# Side-chain swaps in a nanobody against a Faecalibacillus protein

The target was an alpha-glucosidase C-terminal domain-containing protein from Faecalibacillus, possibly just one domain of it.

Target sequence: MTLGKYELIMKDDENIYAYKRLYKDEEMIVYCNFSNQEVSYDASILKNEKILIQNYEKHQKGTLKPYESIVFYQKSRA

Starting nanobody (VHH): QVQLQESGGGLVQPGGSLRLSCAASGSISSFPIFGWYRQDPGKGRELVALIIIANFTDYAGSVKGRFTISRDNAKNTVYLEMSSLKPEDTAVYYCNALRRKGRRGREEFWGQGTQVTVSS

Here is the predicted structure of the unmutated complex.
């Protein structure tokens, strides 16, 4: 079975490893802060997202706590 | 500074299994991100599997359900368990590790690769 394309995003960011998976009208978006500092990410690509996986109990949109990993799912508009 | 060495590749029949190992020359507990990539001749490396902070794992669609990535910090080793192997899984497999360098910056390390060949 073939699932969505892998696309690395924020490739030059010093603190964040991020990528997305695209399949038809569905997106999975992964953010990982591998630093010991709170960092910001551009949340404008998140339109109708759900959180699938997170390692903190709560997530503040646009912000990643130290070592926070979070996986979003959303439908993109055609 | 840290060196990664893959092993466990070889020739196997379709439907067979292999376990790849990625041994690190130092502690892997400081690495939040490990990956396995593979490369066909003349192409770029493609993601096969990732293991990230909090043991989140993700897989290329073509291997999901057949491959499993894991890590053993005590042995400083990352594994790729491959089952139900197909001829299209034939490739050189590379281990990749990513961590923070100092206060700002990141380090990425690659192994030298191990050949997996699936053929009758």
């Amino acid at each position: 079975m073939t699932l969505g394309k892998y696309e690395l995003i924020m490739k030059d960011d010093e603190n964040i490893y991020a990528y997305k998976r695209l399949y038809k009208d569905e997106e999975m978006i992964v953010y990982c802060n591998f630093s010991n500092q709170e960092v910001s990410y551009d949340a404008s690509i998140l339109k109708n997202e759900k959180i699938l996986i997170q390692n903190y109990e709560k997530h503040q949109k646009g912000t990643l706590k130290p070592y926070e990993s979070i996986v979003f799912y959303q439908k993109s508009r055609a | 500074q840290v060196q990664l060495q893959e092993s466990g590749g070889g020739l196997v029949q379709p439907g067979g299994s292999l376990r790849l190992s990625c041994a690190a020359s130092g502690s892997i507990s400081s690495f939040p991100i490990f990956g396995w990539y593979r490369q066909d001749p003349g192409k770029g490396r493609e993601l096969v599997a990732l293991i990230i902070i909090a043991n989140f794992t993700d897989y290329a669609g073509s291997v999901k359900g057949r491959f499993t990535i894991s890590r053993d910090n005590a042995k400083n080793t990352v594994y790729l368990e491959m089952s139900s192997l197909k001829p299209e899984d034939t490739a050189v497999y590379y281990c990749n590790a990513l961590r923070r360098k100092g206060r700002r910056g990141r380090e990425e390390f690659w192994g030298q690769g191990t050949q997996v060949t699936v053929s009758s």

The site covered strands bearing target Y17, Y19, R21, V30, C32 and S69, and loops bearing E14, N15, F34, N36 and Y67. Numbering runs sequentially along each chain, without an antibody scheme.

All structures and effects on binding were computed, and none was tested experimentally. Each mutant was compared with the parent, the best design up to that point.

## 1. P32L

The CDR1 swap P32L left the modelled interface about as good as before. Leucine lay against target F34 just as proline had, suggesting that either nonpolar residue could cover this ring. The starting design remained the parent.

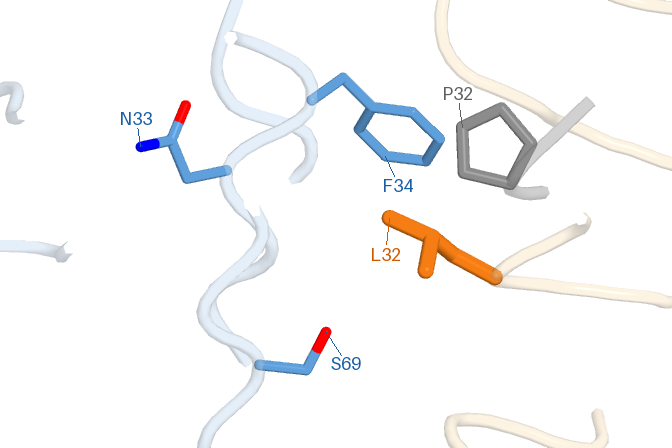
P32L beside target N33, F34 and S69, with the old side chain gray, the new one orange and target residues blue. Only one of the repeated predictions is pictured each time, with dashes for its possible hydrogen bonds; only those that persist from model to model count as bonds in the text.

## 2. I53N and R106K

With I53N in CDR2 and R106K in CDR3, the modelled interface improved. Binder position 53 traded packing against target C32 and Y67 for a hydrogen bond to S69, whose hydroxyl suits an amide. Binder K106 kept arginine's contact with target F34, added Y17, and bonded to the backbone of D13 instead of K11. Binder R103 also gained a backbone hydrogen bond to target N36. Neither swap could be credited alone, and both were carried forward.

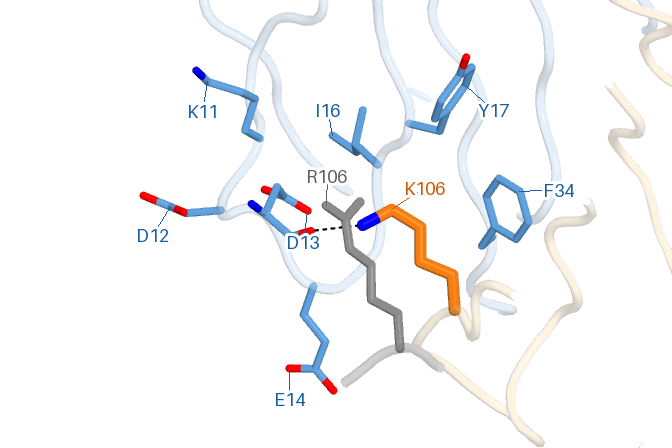
R106K near target K11, D13, Y17 and F34.

## 3. L98M

The calculation disfavored L98M in CDR3. Both side chains rested on target Y17 and F34, so the contacts offered little explanation. Branched leucine may fit between these rings with less loss of freedom than flexible methionine.

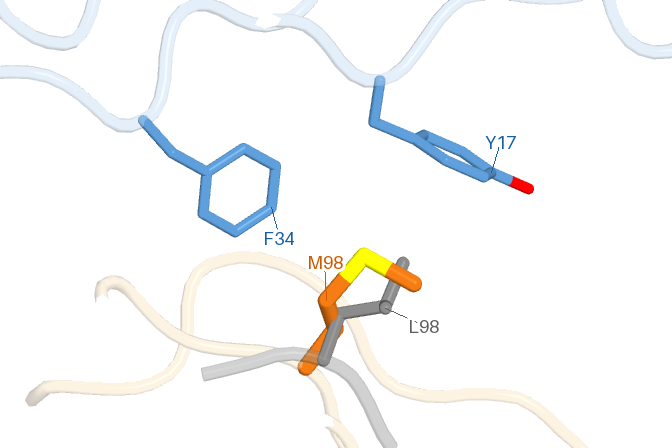
L98M with target Y17 and F34.

## 4. I33F, R104Y and G105K

Combining I33F in CDR1 with R104Y and G105K in CDR3 was strongly disfavored, and no reliable pose emerged. In the parent, binder I33 sat against target Y17, C32 and F34, R104 touched target S35, and the G105 backbone bonded to target N15. Added bulk at 33 or 105 could have crowded the site, though no swap was isolated.

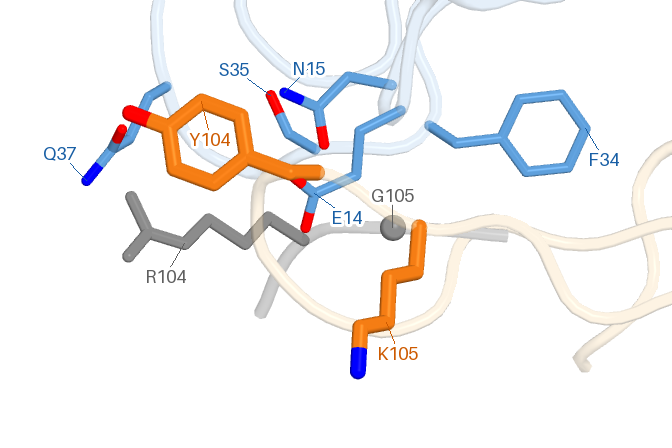
R104Y and G105K overlaid on the parent's pose, near target E14, N15 and S35.

## 5. I52Y, D58E and R103P

The modelled interface deteriorated sharply with I52Y and D58E in CDR2 plus R103P in CDR3. The mutant could not be placed with confidence. Binder I52 had contacted target C32, D58 had bonded to target Y19 and R21, and R103 had paired backbones with target N36. A large ring, a longer acid or proline's missing amide hydrogen could each have upset these fits.

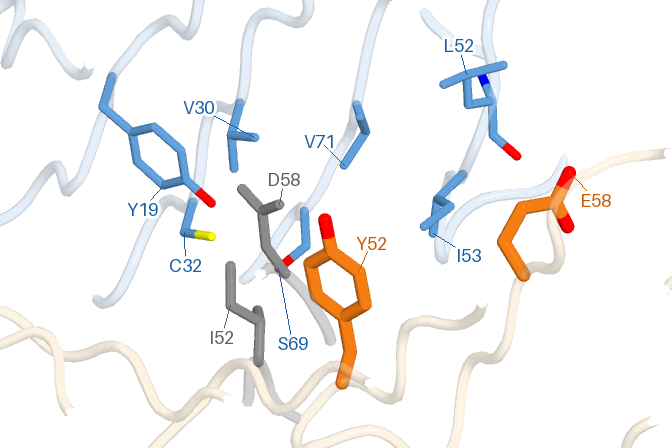
I52Y and D58E with target Y19, V30, C32 and V71.

## 6. Y59R, L98R and G105P

Y59R in CDR2, with L98R and G105P in CDR3, was heavily disfavored, leaving the binding mode uncertain. The parent's Y59 and G105 had made backbone hydrogen bonds to target R21 and N15, respectively. Possible causes included a positive charge near R21, another replacing leucine against target Y17 and F34, and a stiffened loop at N15.

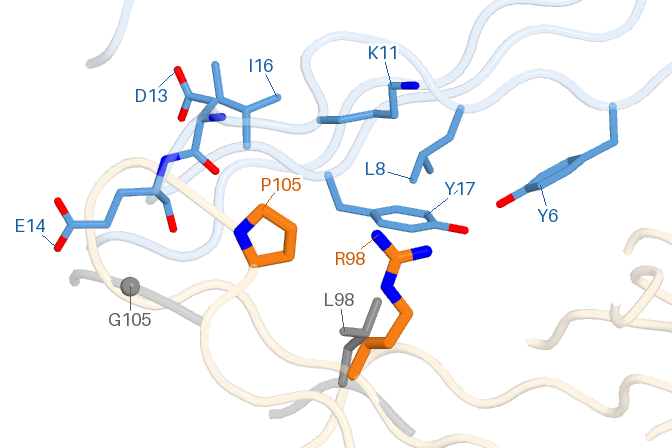
L98R and G105P superimposed on the parent's pose, near target D13, E14 and Y17.

## 7. R100P

R100P in CDR3 was favored by the calculation and became the parent. Proline retained arginine's packing against target F34 and Y67. Binder K106 gained a hydrogen bond to the backbone of target I16 while leaving Y17, and binder F56 regained target V30. The proline ring plausibly covered the aromatics while steadying the loop.

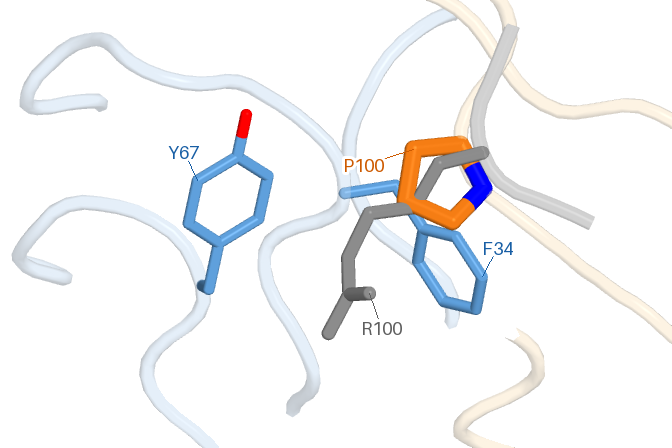
R100P beside target F34 and Y67.

## 8. R104W

The single CDR3 swap R104W made the modelled interface deteriorate markedly. In this parent, arginine formed a salt bridge with target E14 and lay against N15. Tryptophan only grazed those residues, S35 and Q37. This polar patch apparently suited a flexible positive side chain better than a broad neutral ring.

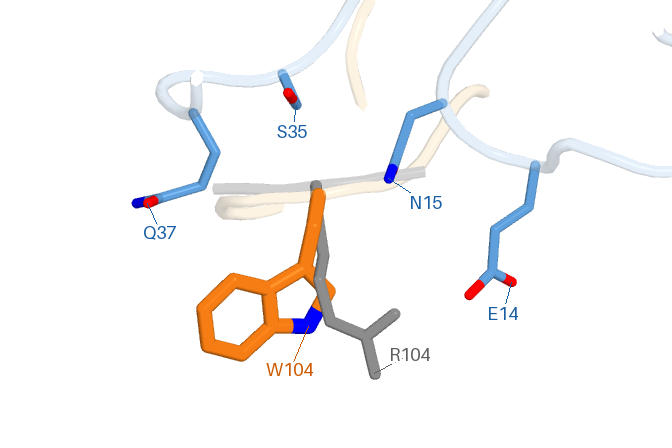
R104W among target E14, N15, S35 and Q37.

## 9. D58S and L98S

The calculation strongly disfavored D58S in CDR2 together with L98S in CDR3, and gave no dependable pose. Serine lacked the charge with which binder D58 had paired with target R21, and the nonpolar bulk with which L98 had covered target Y17 and F34. Either loss might have been responsible.

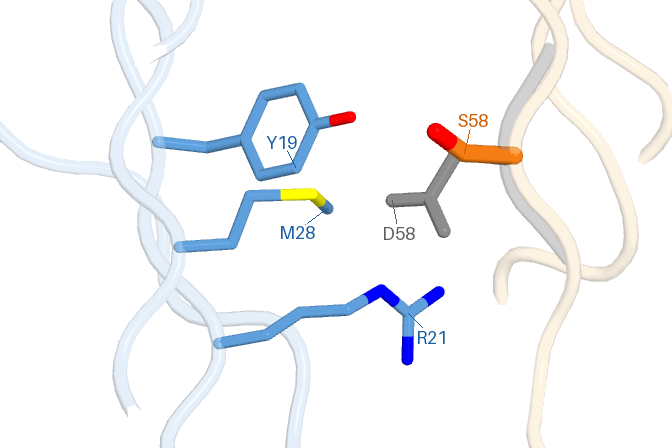
D58S set on the parent's pose, with target Y19, R21 and M28.

## 10. L50F, N53D and G102K

A steep deterioration of the modelled interface followed L50F and N53D in CDR2 with G102K in CDR3. No convincing pose was found. Binder L50 had rested on target Y19, N53 had bonded to target S69, and G102 had scarcely reached target Y67. Crowding at Y19 or a charge beside S69 were possible, unseparated causes.

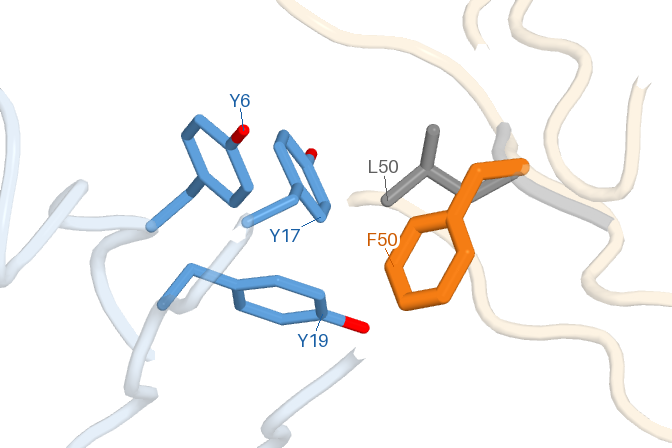
L50F overlaid on the parent's pose, with target Y6, Y17 and Y19.

## 11. G102F and G105P

The CDR3 pair G102F and G105P was strongly disfavored, with the binder's placement unresolved. The parent's G102 only brushed target Y67, while the G105 backbone bonded to target N15. Glycine permits bends that other residues resist, which this loop may have needed.

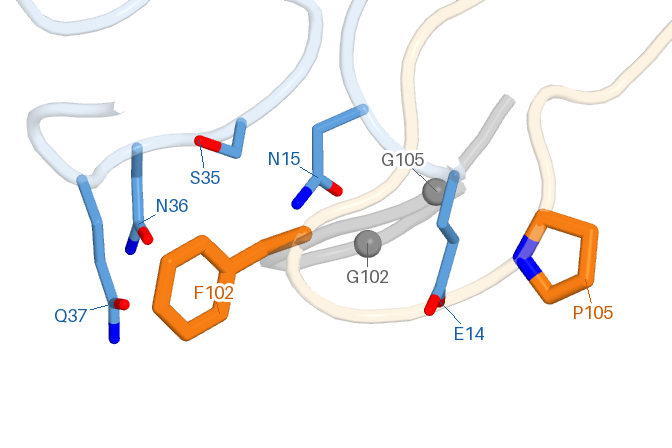
G102F and G105P placed on the parent's pose, near target N15, S35 and N36.

## 12. L50K and N55Y

With L50K and N55Y in CDR2, the modelled interface deteriorated. Lysine kept leucine's contact with target Y19 and added packing and a hydrogen bond to Y17. Binder Y55 settled against target I53, which asparagine had hardly reached, while binder F56 lost target V30. The cost of burying a charge among tyrosines may have outweighed the new contacts.

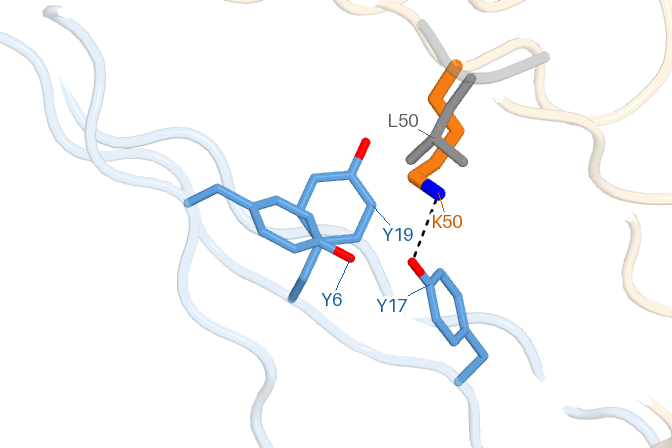
L50K among target Y6, Y17 and Y19.

## 13. R103L and K106Q

R103L with K106Q, both in CDR3, was strongly disfavored by the calculation. Binder L103 preserved the packing and backbone bond with target N36. Q106 still touched target F34, but bonded to the backbone of E14 instead of D13 and I16. Both swaps removed positive charge from a loop facing the acidic target D13 and E14, a plausible reason for the decline.

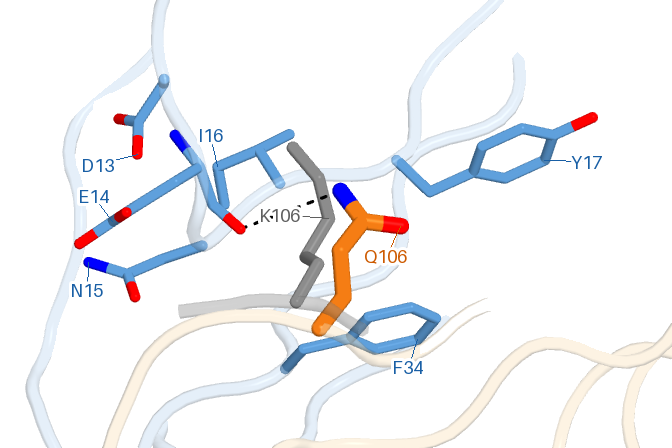
K106Q with target D13, E14, I16 and F34.

## 14. N53G and N55D

The modelled interface deteriorated greatly under the CDR2 swaps N53G and N55D. Binder G53 lost the hydrogen bond to target S69, and binder D55 made no lasting contact where asparagine had skimmed target I53. The missing bond seemed the likelier cause, although the added charge could have contributed.

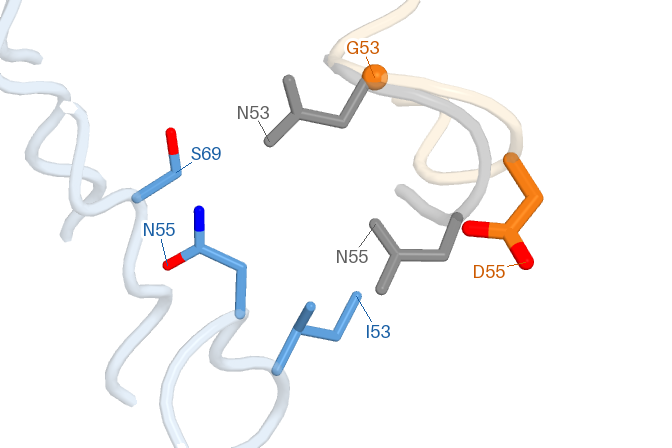
Binder swaps N53G and N55D near target I53, N55 and S69.

## 15. P32I, I33V and A54N

The calculation favored P32I and I33V in CDR1 combined with A54N in CDR2, and all three entered the parent. Binder I32 kept target F34 and added C32, while the smaller V33 gave up C32 but held Y17 and F34. Binder position 54 had no persistent contact before or after. The CDR1 pair may have shared this hydrophobic patch more comfortably, though individual contributions stayed unknown.

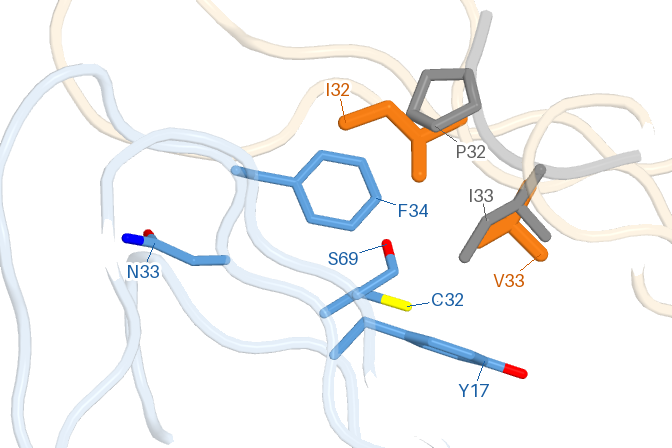
P32I and I33V beside target Y17, C32 and F34.

## 16. P100V

P100V in CDR3 was disfavored. Valine contacted target F34 and Y67 as proline had, and binder R103 even gained a backbone hydrogen bond to Y67. The contacts did not explain the loss, but proline's advantage over both valine and arginine suggested that backbone restraint mattered.

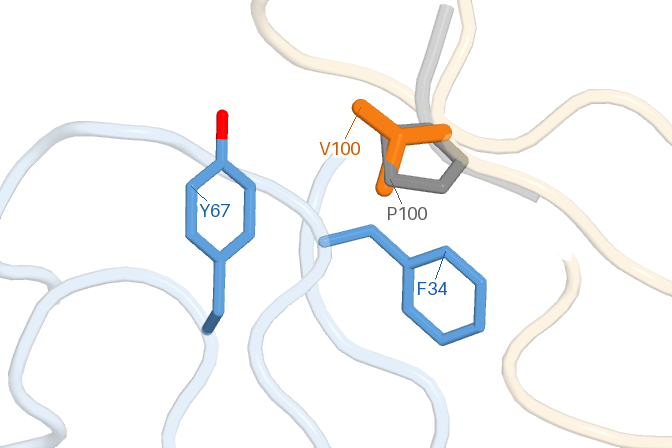
P100V with target F34 and Y67.

## 17. L50G, Y59H and P100R

L50G and Y59H in CDR2, with P100R in CDR3, brought a large deterioration of the modelled interface. Binder G50 lost leucine's packing against target Y6 and Y19, and H59 barely met target R21, to which the Y59 backbone had bonded. R100 kept target F34 and Y67 but undid an earlier favored swap. New contacts from binder framework Y37 and L47 to the target tyrosines evidently did not compensate.

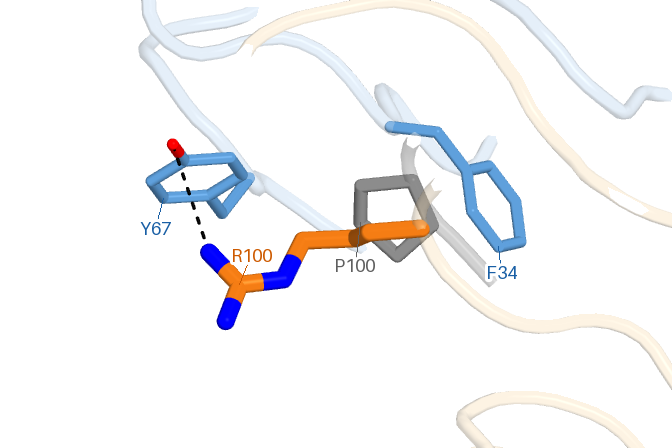
P100R next to target F34 and Y67.

## 18. V33E, N53R and D58V

The calculation heavily disfavored V33E in CDR1 with N53R and D58V in CDR2, yielding no trustworthy pose. The swaps put an acid where valine had met target Y17 and F34, a long cation where asparagine had bonded to target S69, and a nonpolar group where aspartate had engaged target Y19 and R21. Any of these could have been a mismatch.

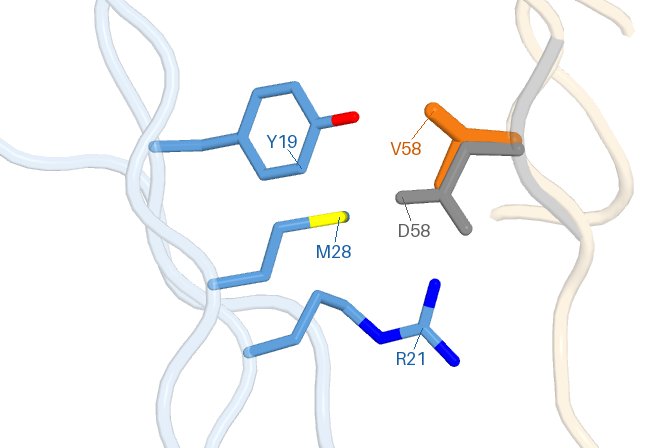
D58V superimposed on the parent's pose, with target Y19, R21 and M28.

## What the target wants from a binder

The best design was mutant 15, carrying P32I, I33V, I53N, A54N, R100P and R106K. It was strongly favored over the start, and its interface was predicted with confidence.

Final sequence: QVQLQESGGGLVQPGGSLRLSCAASGSISSFIVFGWYRQDPGKGRELVALIINNNFTDYAGSVKGRFTISRDNAKNTVYLEMSSLKPEDTAVYYCNALRPKGRRGKEEFWGQGTQVTVSS

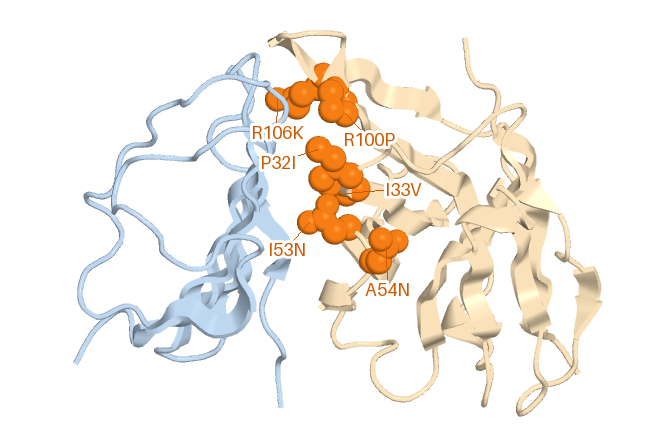
The final complex, with the target pale blue, the binder pale orange and side chains that differ from the start as orange spheres.

The predictions favored compact nonpolar side chains over target Y17, C32, F34 and Y67, supplied by binder I32, V33, I52, L98 and P100. Leucine at 98 and proline at 100 had support from single swaps. Binder L47 and L50 covered target Y6 and Y19, while F56 lay across target M28, V30, I53 and V71, although L47 and F56 were never varied.

Around this core, the favored design matched polar partners. Binder N53 bonded to target S69, D58 engaged target Y19 and R21, and R104 paired with target E14. Binder K106 reached the backbone of target D13 and I16, and the backbones of binder Y59, R103 and G105 bonded to target R21, N36 and N15, respectively.

The calculations argued most directly against tryptophan at binder 104, methionine at 98 and replacing P100. More tentatively, since the swaps came in groups, they disfavored large rings or charges in the nonpolar core, loss of the bonds at 53 and 58, removal of the positive charges at 103 and 106, and replacement of G102 or G105.